The target was a bacterial DUF86 domain-containing protein: MKDDKVFLHNILESIIKIETYTNSGKDKFMTSGIIQDAVIRNLEIIGEATKRISQELKEQTPEIPWRQMAGLRDVLIHDYMGIA

The starting binder was a nanobody, numbered sequentially along its chain: EVQLVESGGGLVQPGGSLRLSCAASGFLFILLAFSWVRQAPGKGLEWIGRIGVSGNTNYNPSLKSLVTISRDNSKNTLYLQMNSLRAEDTATYYCARGGMTFYGGVITYDGDPDYWGQGTTVTVSS

Predicted complex (target, then binder):
Amino acid sequence: MKDDKVFLHNILESIIKIETYTNSGKDKFMTSGIIQDAVIRNLEIIGEATKRISQELKEQTPEIPWRQMAGLRDVLIHDYMGIA
Amino acid sequence: EVQLVESGGGLVQPGGSLRLSCAASGFLFILLAFSWVRQAPGKGLEWIGRIGVSGNTNYNPSLKSLVTISRDNSKNTLYLQMNSLRAEDTATYYCARGGMTFYGGVITYDGDPDYWGQGTTVTVSS
Repeated sequence: MKDDKVFLHNILESIIKIETYTNSGKDKFMTSGIIQDAVIRNLEIIGEATKRISQELKEQTPEIPWRQMAGLRDVLIHDYMGIA
Repeated sequence: EVQLVESGGGLVQPGGSLRLSCAASGFLFILLAFSWVRQAPGKGLEWIGRIGVSGNTNYNPSLKSLVTISRDNSKNTLYLQMNSLRAEDTATYYCARGGMTFYGGVITYDGDPDYWGQGTTVTVSS
């Protein structure tokens, strides 16, 4: 996709879903495989969309941690496996 | 240029209500979280509350019954509604951009703010 707006929309929707899924707090997240799976899927969507965002937009928006966002799924898997 | 501009402050009588605005420009507003903070004369900073990307809010428990934070993404604007104002609510009120942090599979908004507005002054007096 050449359109940054499409990828930004995907990122926004996925962040909203993660906020919603984790609203019940850390303890619920750590004990619910369904919530964990839903969060992991949305982190994958964020990571993929972030890789498709143009370098020009990333340079114009230094307030957004684009590099960190691209690797979030791997960070979660490491911490999740370390917890389980 | 990044800007956060608070407005709506002024003189209000005890028991009154006031809505403050924070107009944002120069950055990607819709992907960021924000906080309201106040500083009474001669005192330190007091956190009022925050609002996330989804519109989820968390409040200082001591202020929860008096305040409501909202956002309008179409106008890049934050609001702080304050009710039942008292003399001790006299302060300079700031909006602040909270850094978005992803770690441990949780998005957090309560890290250190990375940009602050100039503030708007509210005086509650008879």

All structures and binding effects here are model predictions and may differ from what experiments would show.

The first variant combined S54N in CDR2 with F102A in CDR3. Binder S54 had touched target I16 and hydrogen-bonded to target E19 through both backbone and side chain, while F102 lay against target M69 and L72. Bearing these edits, the binder was predicted to bind far less strongly. No reliable pose emerged, so disturbed hydrogen bonding and lost hydrophobic contact were only possible causes.

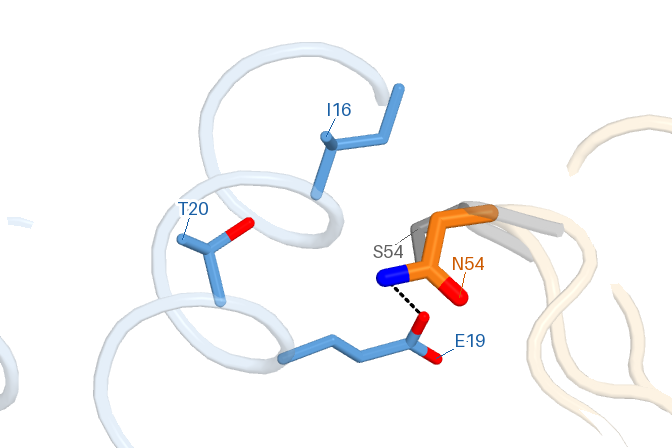
S54N beside target I16, E19 and T20, with the old side chain gray, the new one orange and target residues blue. These views use one predicted model apiece and draw its polar contacts as dashes; the text counts only contacts that most of the models share.

M100F and I107L changed two CDR3 residues that met target I15, with I107 also reaching target I18. With these edits, the modelled binder held the target about as firmly, and the parent sequence was retained. Neither new residue made steady contact, and binder Y109 left target E19, suggesting that these contacts were dispensable.

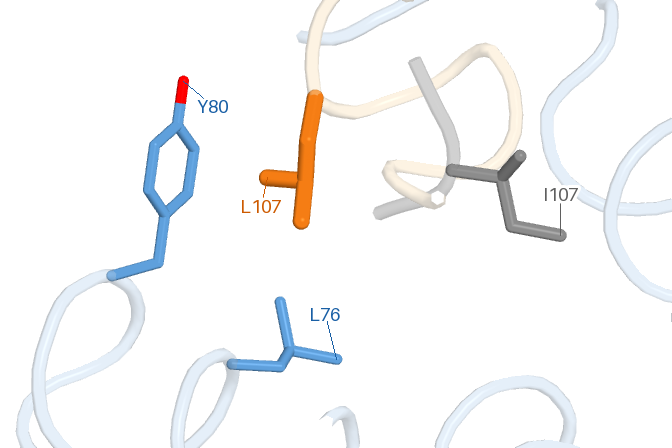
I107L near target L76 and Y80, with the old binder laid onto the new pose.

Next came V53R and G104E. Binder V53 had touched target I15 and made a backbone hydrogen bond to E19, while G104 grazed target F29 and L76. This variant underperformed the parent sequence in predicted binding. R53 and E104 formed salt bridges with target E19 and K26 respectively, but binder S54 lost its hold on E19. The new charge pairs apparently did not repay that loss.

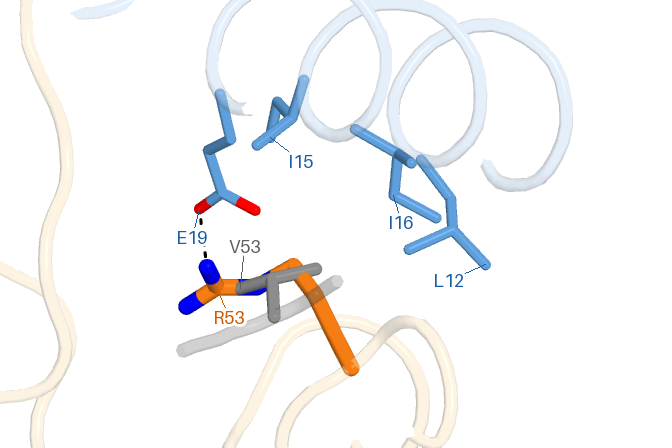
V53R among target L12, I15, I16 and E19.

L31F altered a CDR1 residue nestled against target I11, L12 and I64, and N56I a CDR2 residue that skimmed target E19 and N23. Under these edits, predicted binding was better, and both entered the parent sequence. F31 kept the old contacts and added target L8, while I56 rested on target N23. Either could have helped by burying more surface.

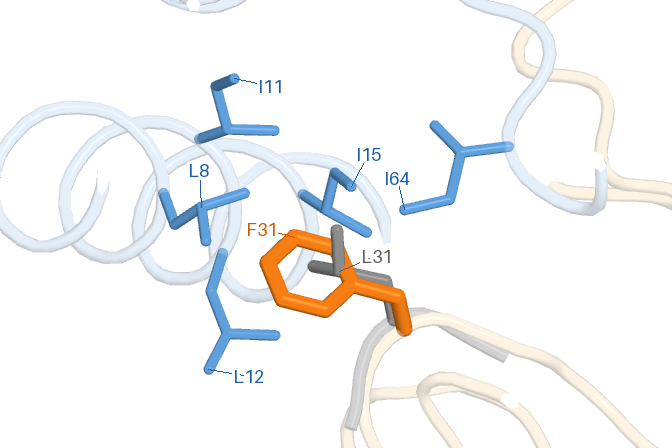
L31F among target L8, I11, L12, I15 and I64.

I30W and S54Y replaced a light contact with target L12 and the serine bonded to target E19. As a result, much of the predicted affinity was lost. The binder could not be placed confidently, perhaps because tyrosine cannot put its hydroxyl where the much shorter serine does.

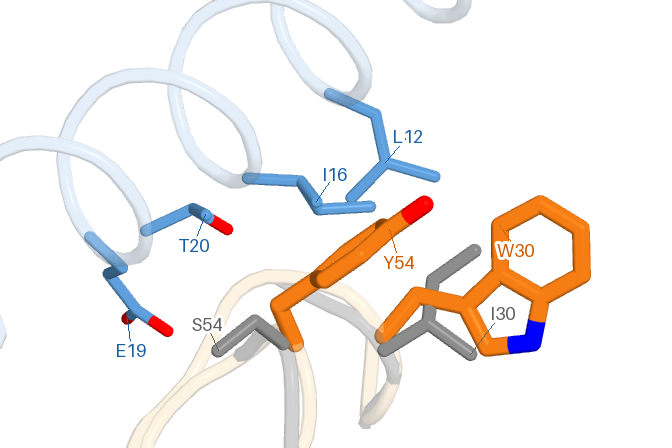
S54Y and I30W laid onto the earlier pose, near target L12, I16, E19 and T20.

The same positions, facing target L12 and E19, then received I30F and S54R. With this pair, the binder was predicted to rank far below the parent sequence. Again there was no dependable pose. Arginine can pair with glutamate, but its length may have been unsuitable at such close quarters.

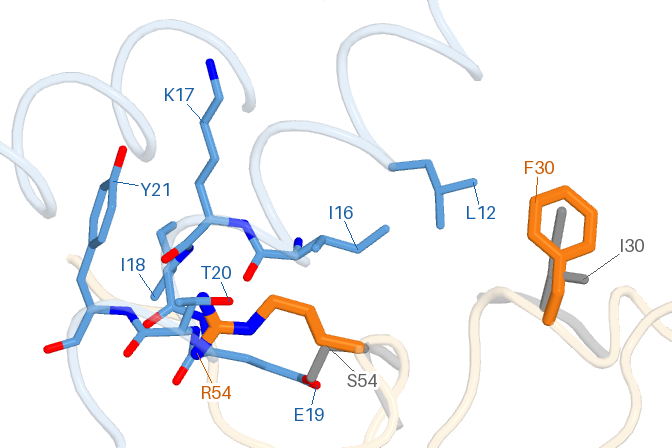
S54R and I30F laid onto the earlier pose, near target L12, I16 and E19.

F27S and L32D changed two CDR1 residues that leaned on target E63. Bearing them, the binder was expected to bind less strongly. The pose shifted, S27 hardly reached E63, and D32 found no steady partner. Binder L28 lost its backbone hydrogen bond to E63, and F31 left target I64. Reduced packing and repulsion between acidic side chains plausibly unsettled the loop.

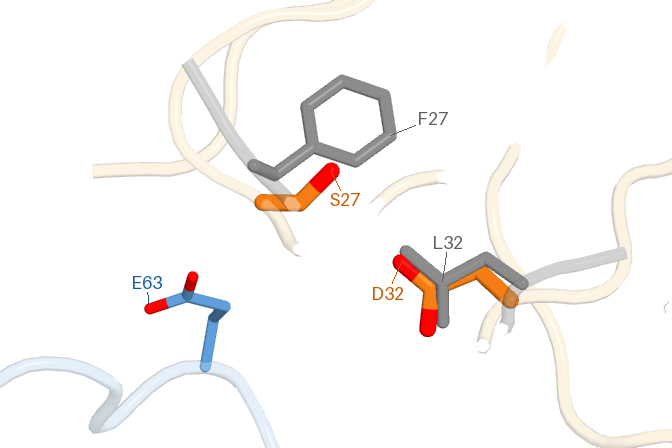
F27S and L32D beside target E63.

G99S and Y103N followed in CDR3, where G99 had no stable contact and Y103 lay against target L72, V75 and Y80. With them, the modelled binder held the target more firmly, and both were carried forward. S99 stayed clear of the target, N103 only brushed target Y80, and binder I107 settled against target I15. These contacts did not readily explain the gain.

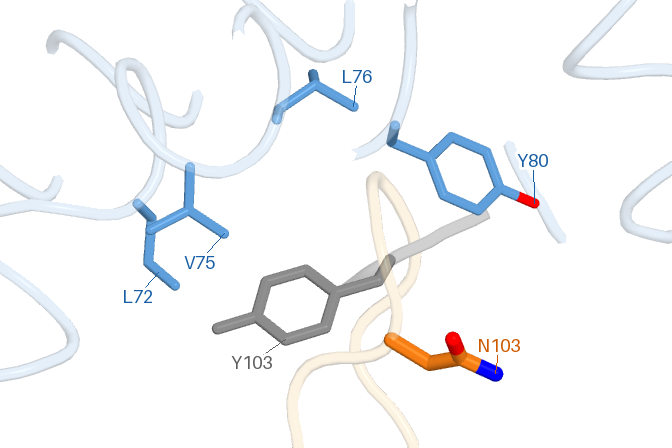
Y103N near target L72, V75, L76 and Y80.

I30F and I56K edited residues that now rested on target L12 and N23 respectively. This variant fell far short of the parent sequence in predicted binding. F30 spread onto target L8 and H9, but K56 scarcely met N23. Binder F27 and L28 lost interactions with target E63, and V53 left target I15. The larger ring may have gained its contacts at its neighbours' expense.

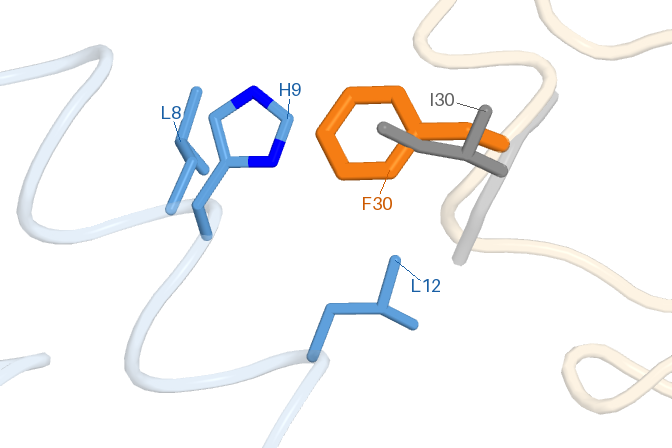
I30F beside target L8, H9 and L12.

F31H was paired with G105A. Binder F31 had sat among target L8, I11, L12, I15 and I64, while G105 hovered near a patch including target F29 and L76. Under these edits, computed binding was far worse. H31 hydrogen-bonded to the backbone of L8 but lost I11, I15 and I64, while A105 touched F29. A polar ring was probably a poor match for so hydrophobic a site.

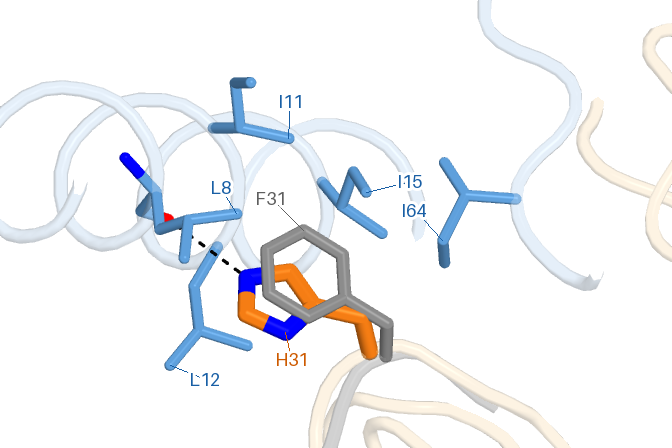
F31H among target L8, I11, L12, I15 and I64.

V53G and S54N changed the CDR2 pair that touched target I15 and I16 and bonded to E19. As a result, predicted affinity fell sharply. No trustworthy pose remained, possibly because glycine loosened the loop while asparagine altered its hydrogen-bond geometry.

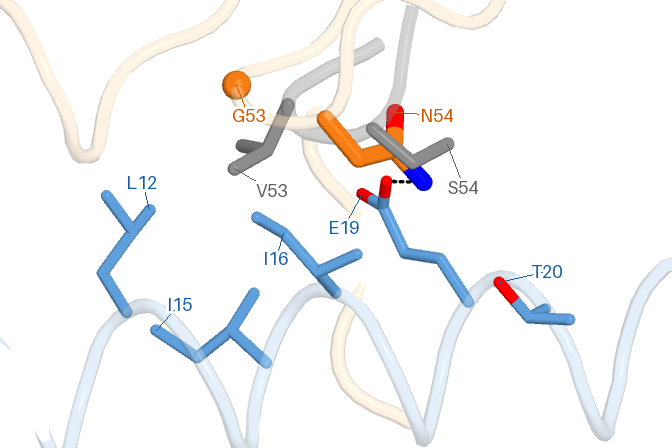
S54N and V53G near target I15, I16 and E19.

F27H and G105S involved the ring lying on target E63 and the glycine near target F29 and L76. With them, the binder was expected to rank far below the parent sequence. H27 kept only a faint contact, and S105 met target L76 and Y80. Binder F31 and I107 lost target I64 and I15 respectively, suggesting that hydrophobic packing had loosened beyond the edited sites.

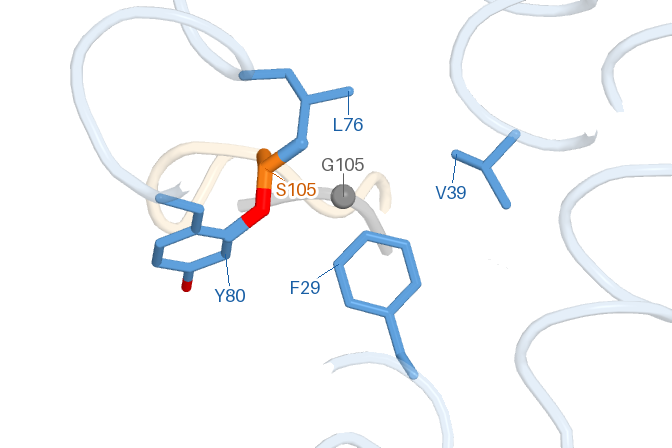
G105S near target F29, V39, L76 and Y80.

L32F enlarged a residue touching target E63, and S54G removed the hydroxyl bonded to target E19. Bearing both, the binder was predicted to bind far less strongly. F32 added target I64, but G54 kept only the backbone hydrogen bond, and binder I107 left target I15. Smallness alone therefore seemed insufficient at position 54, where the hydroxyl probably mattered too.

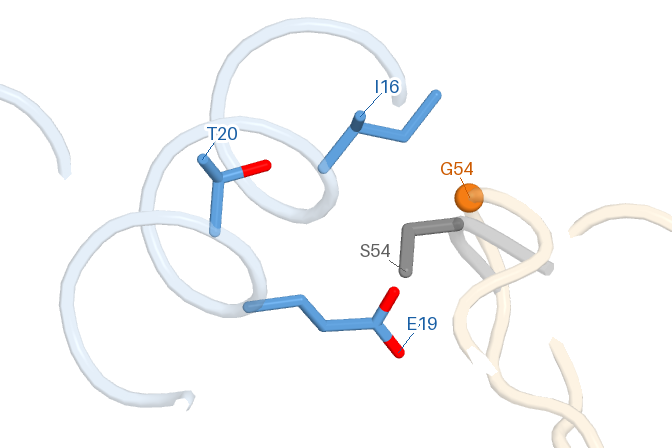
S54G beside target I16, E19 and T20.

V53K and M100F replaced side chains resting on target I15 and P65 respectively. With these edits, the modelled binder held the target far less firmly, and its placement was uncertain. M100F had been tolerated in an earlier background, which cast suspicion on the long, charged lysine beside hydrophobic I15.

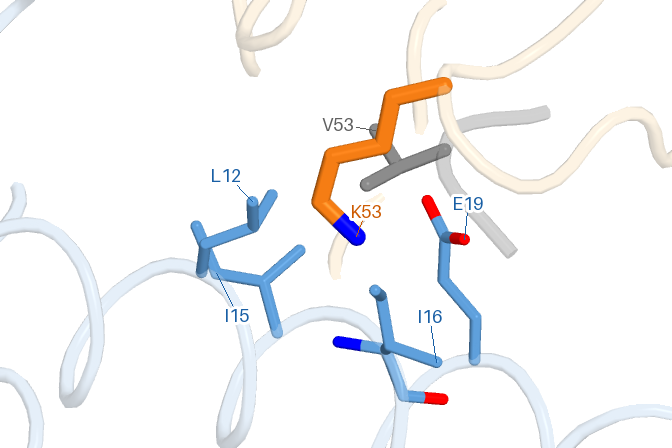
V53K among target L12, I15, I16 and E19.

F31Y added a hydroxyl to the ring beside target I11 and I64, while S54R replaced the serine at target E19. This variant greatly underperformed the parent sequence in predicted binding and gave no credible pose. Burying a hydroxyl may have been costly, but S54R had already appeared in a similar loss.

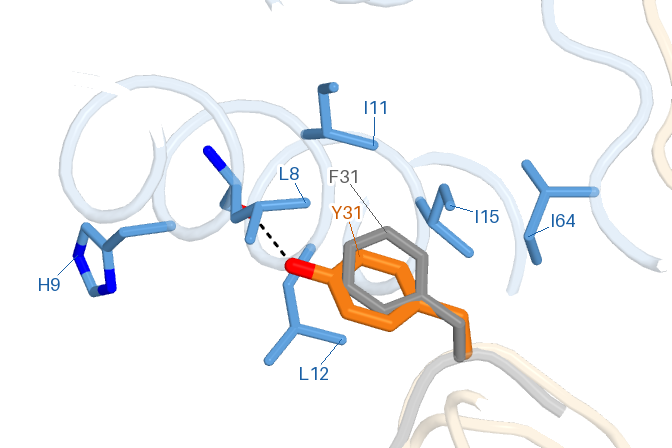
F31Y among target L8, I11, L12, I15 and I64.

L32Y enlarged the residue against target E63, and F102W the one against target M69 and L72. Under these edits, predicted binding was far worse. Crowding at either site was plausible, though there was no reliable pose to confirm it.

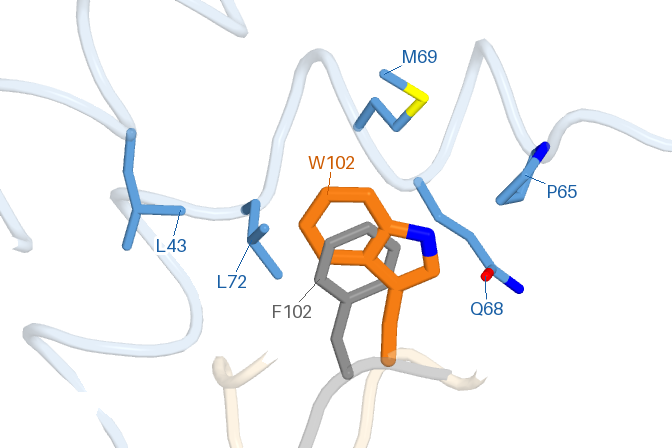
F102W near target L43, P65, Q68, M69 and L72.

I56N restored the original residue beside target N23, and Y109R changed one that grazed target I15 and E19. As a result, much computed affinity was lost. The pose shifted, N56 made only glancing contacts, and R109 made no lasting ones. Binder F31 and I107 both left target I15, so poorer coverage of that helix may have contributed.

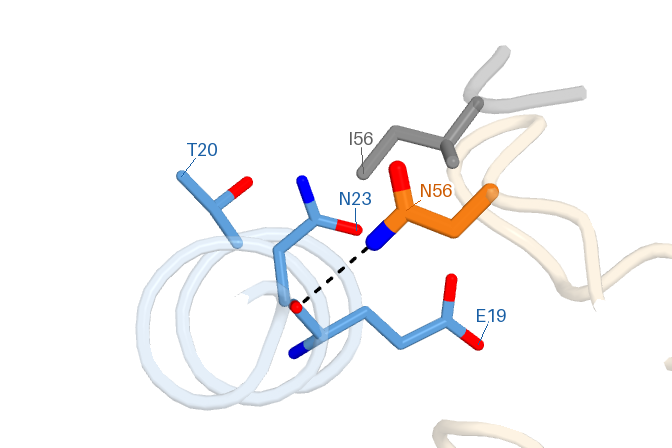
I56N near target E19, T20 and N23.

G52L and G105F gave side chains to two glycines, the first just reaching target E19 and the second skimming target I18, T22, F29, V39 and L76. With them, the binder was predicted to rank above the parent sequence, and both were kept. L52 pressed against E19, and F105 against target K26, F29 and L76. They probably filled space that the glycines had left empty.

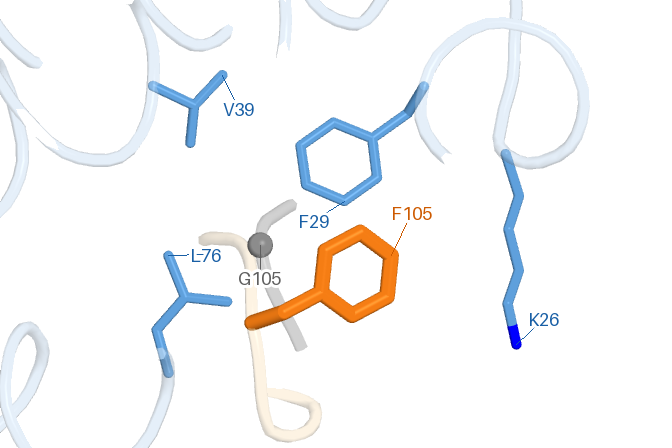
G105F among target K26, F29, V39 and L76.

The best design carried L31F, G52L, N56I, G99S, Y103N and G105F, and was predicted to bind far better than the start, with a confidently modelled interface: EVQLVESGGGLVQPGGSLRLSCAASGFLFIFLAFSWVRQAPGKGLEWIGRILVSGITNYNPSLKSLVTISRDNSKNTLYLQMNSLRAEDTATYYCARGSMTFNGFVITYDGDPDYWGQGTTVTVSS

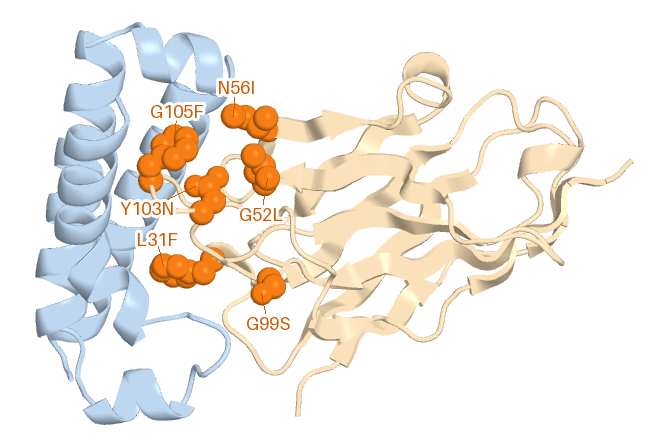
The final complex, with the target pale blue, the binder pale orange and side chains that differ from the start as orange spheres.

Overall, the predictions favored hydrophobic coverage of the target's helices around a polar anchor at target E19, although paired edits left each individual preference an inference. In CDR2, they favored valine at 53 against target I15 and serine at 54 bonded to E19, flanked by aliphatic residues at 52 and 56. In CDR1, they favored phenylalanine at 31 among target L8, I11, L12, I15 and I64, with binder F27, L28 and L32 holding the target loop around E63. In CDR3, they favored phenylalanine at 102 against target M69 and L72, and at 105 against target F29 and L76, while 103 needed no ring.

The changes to avoid, judging by the variants that contained them, were replacement of binder S54, glycine or positive charge at 53, polar rings at 31, polar residues at 27, aspartate at 32, aromatics at 30 or 32, and a smaller or larger residue at 102. New contacts did not improve predicted binding when the existing hydrogen bonds to target E19 or E63 were lost.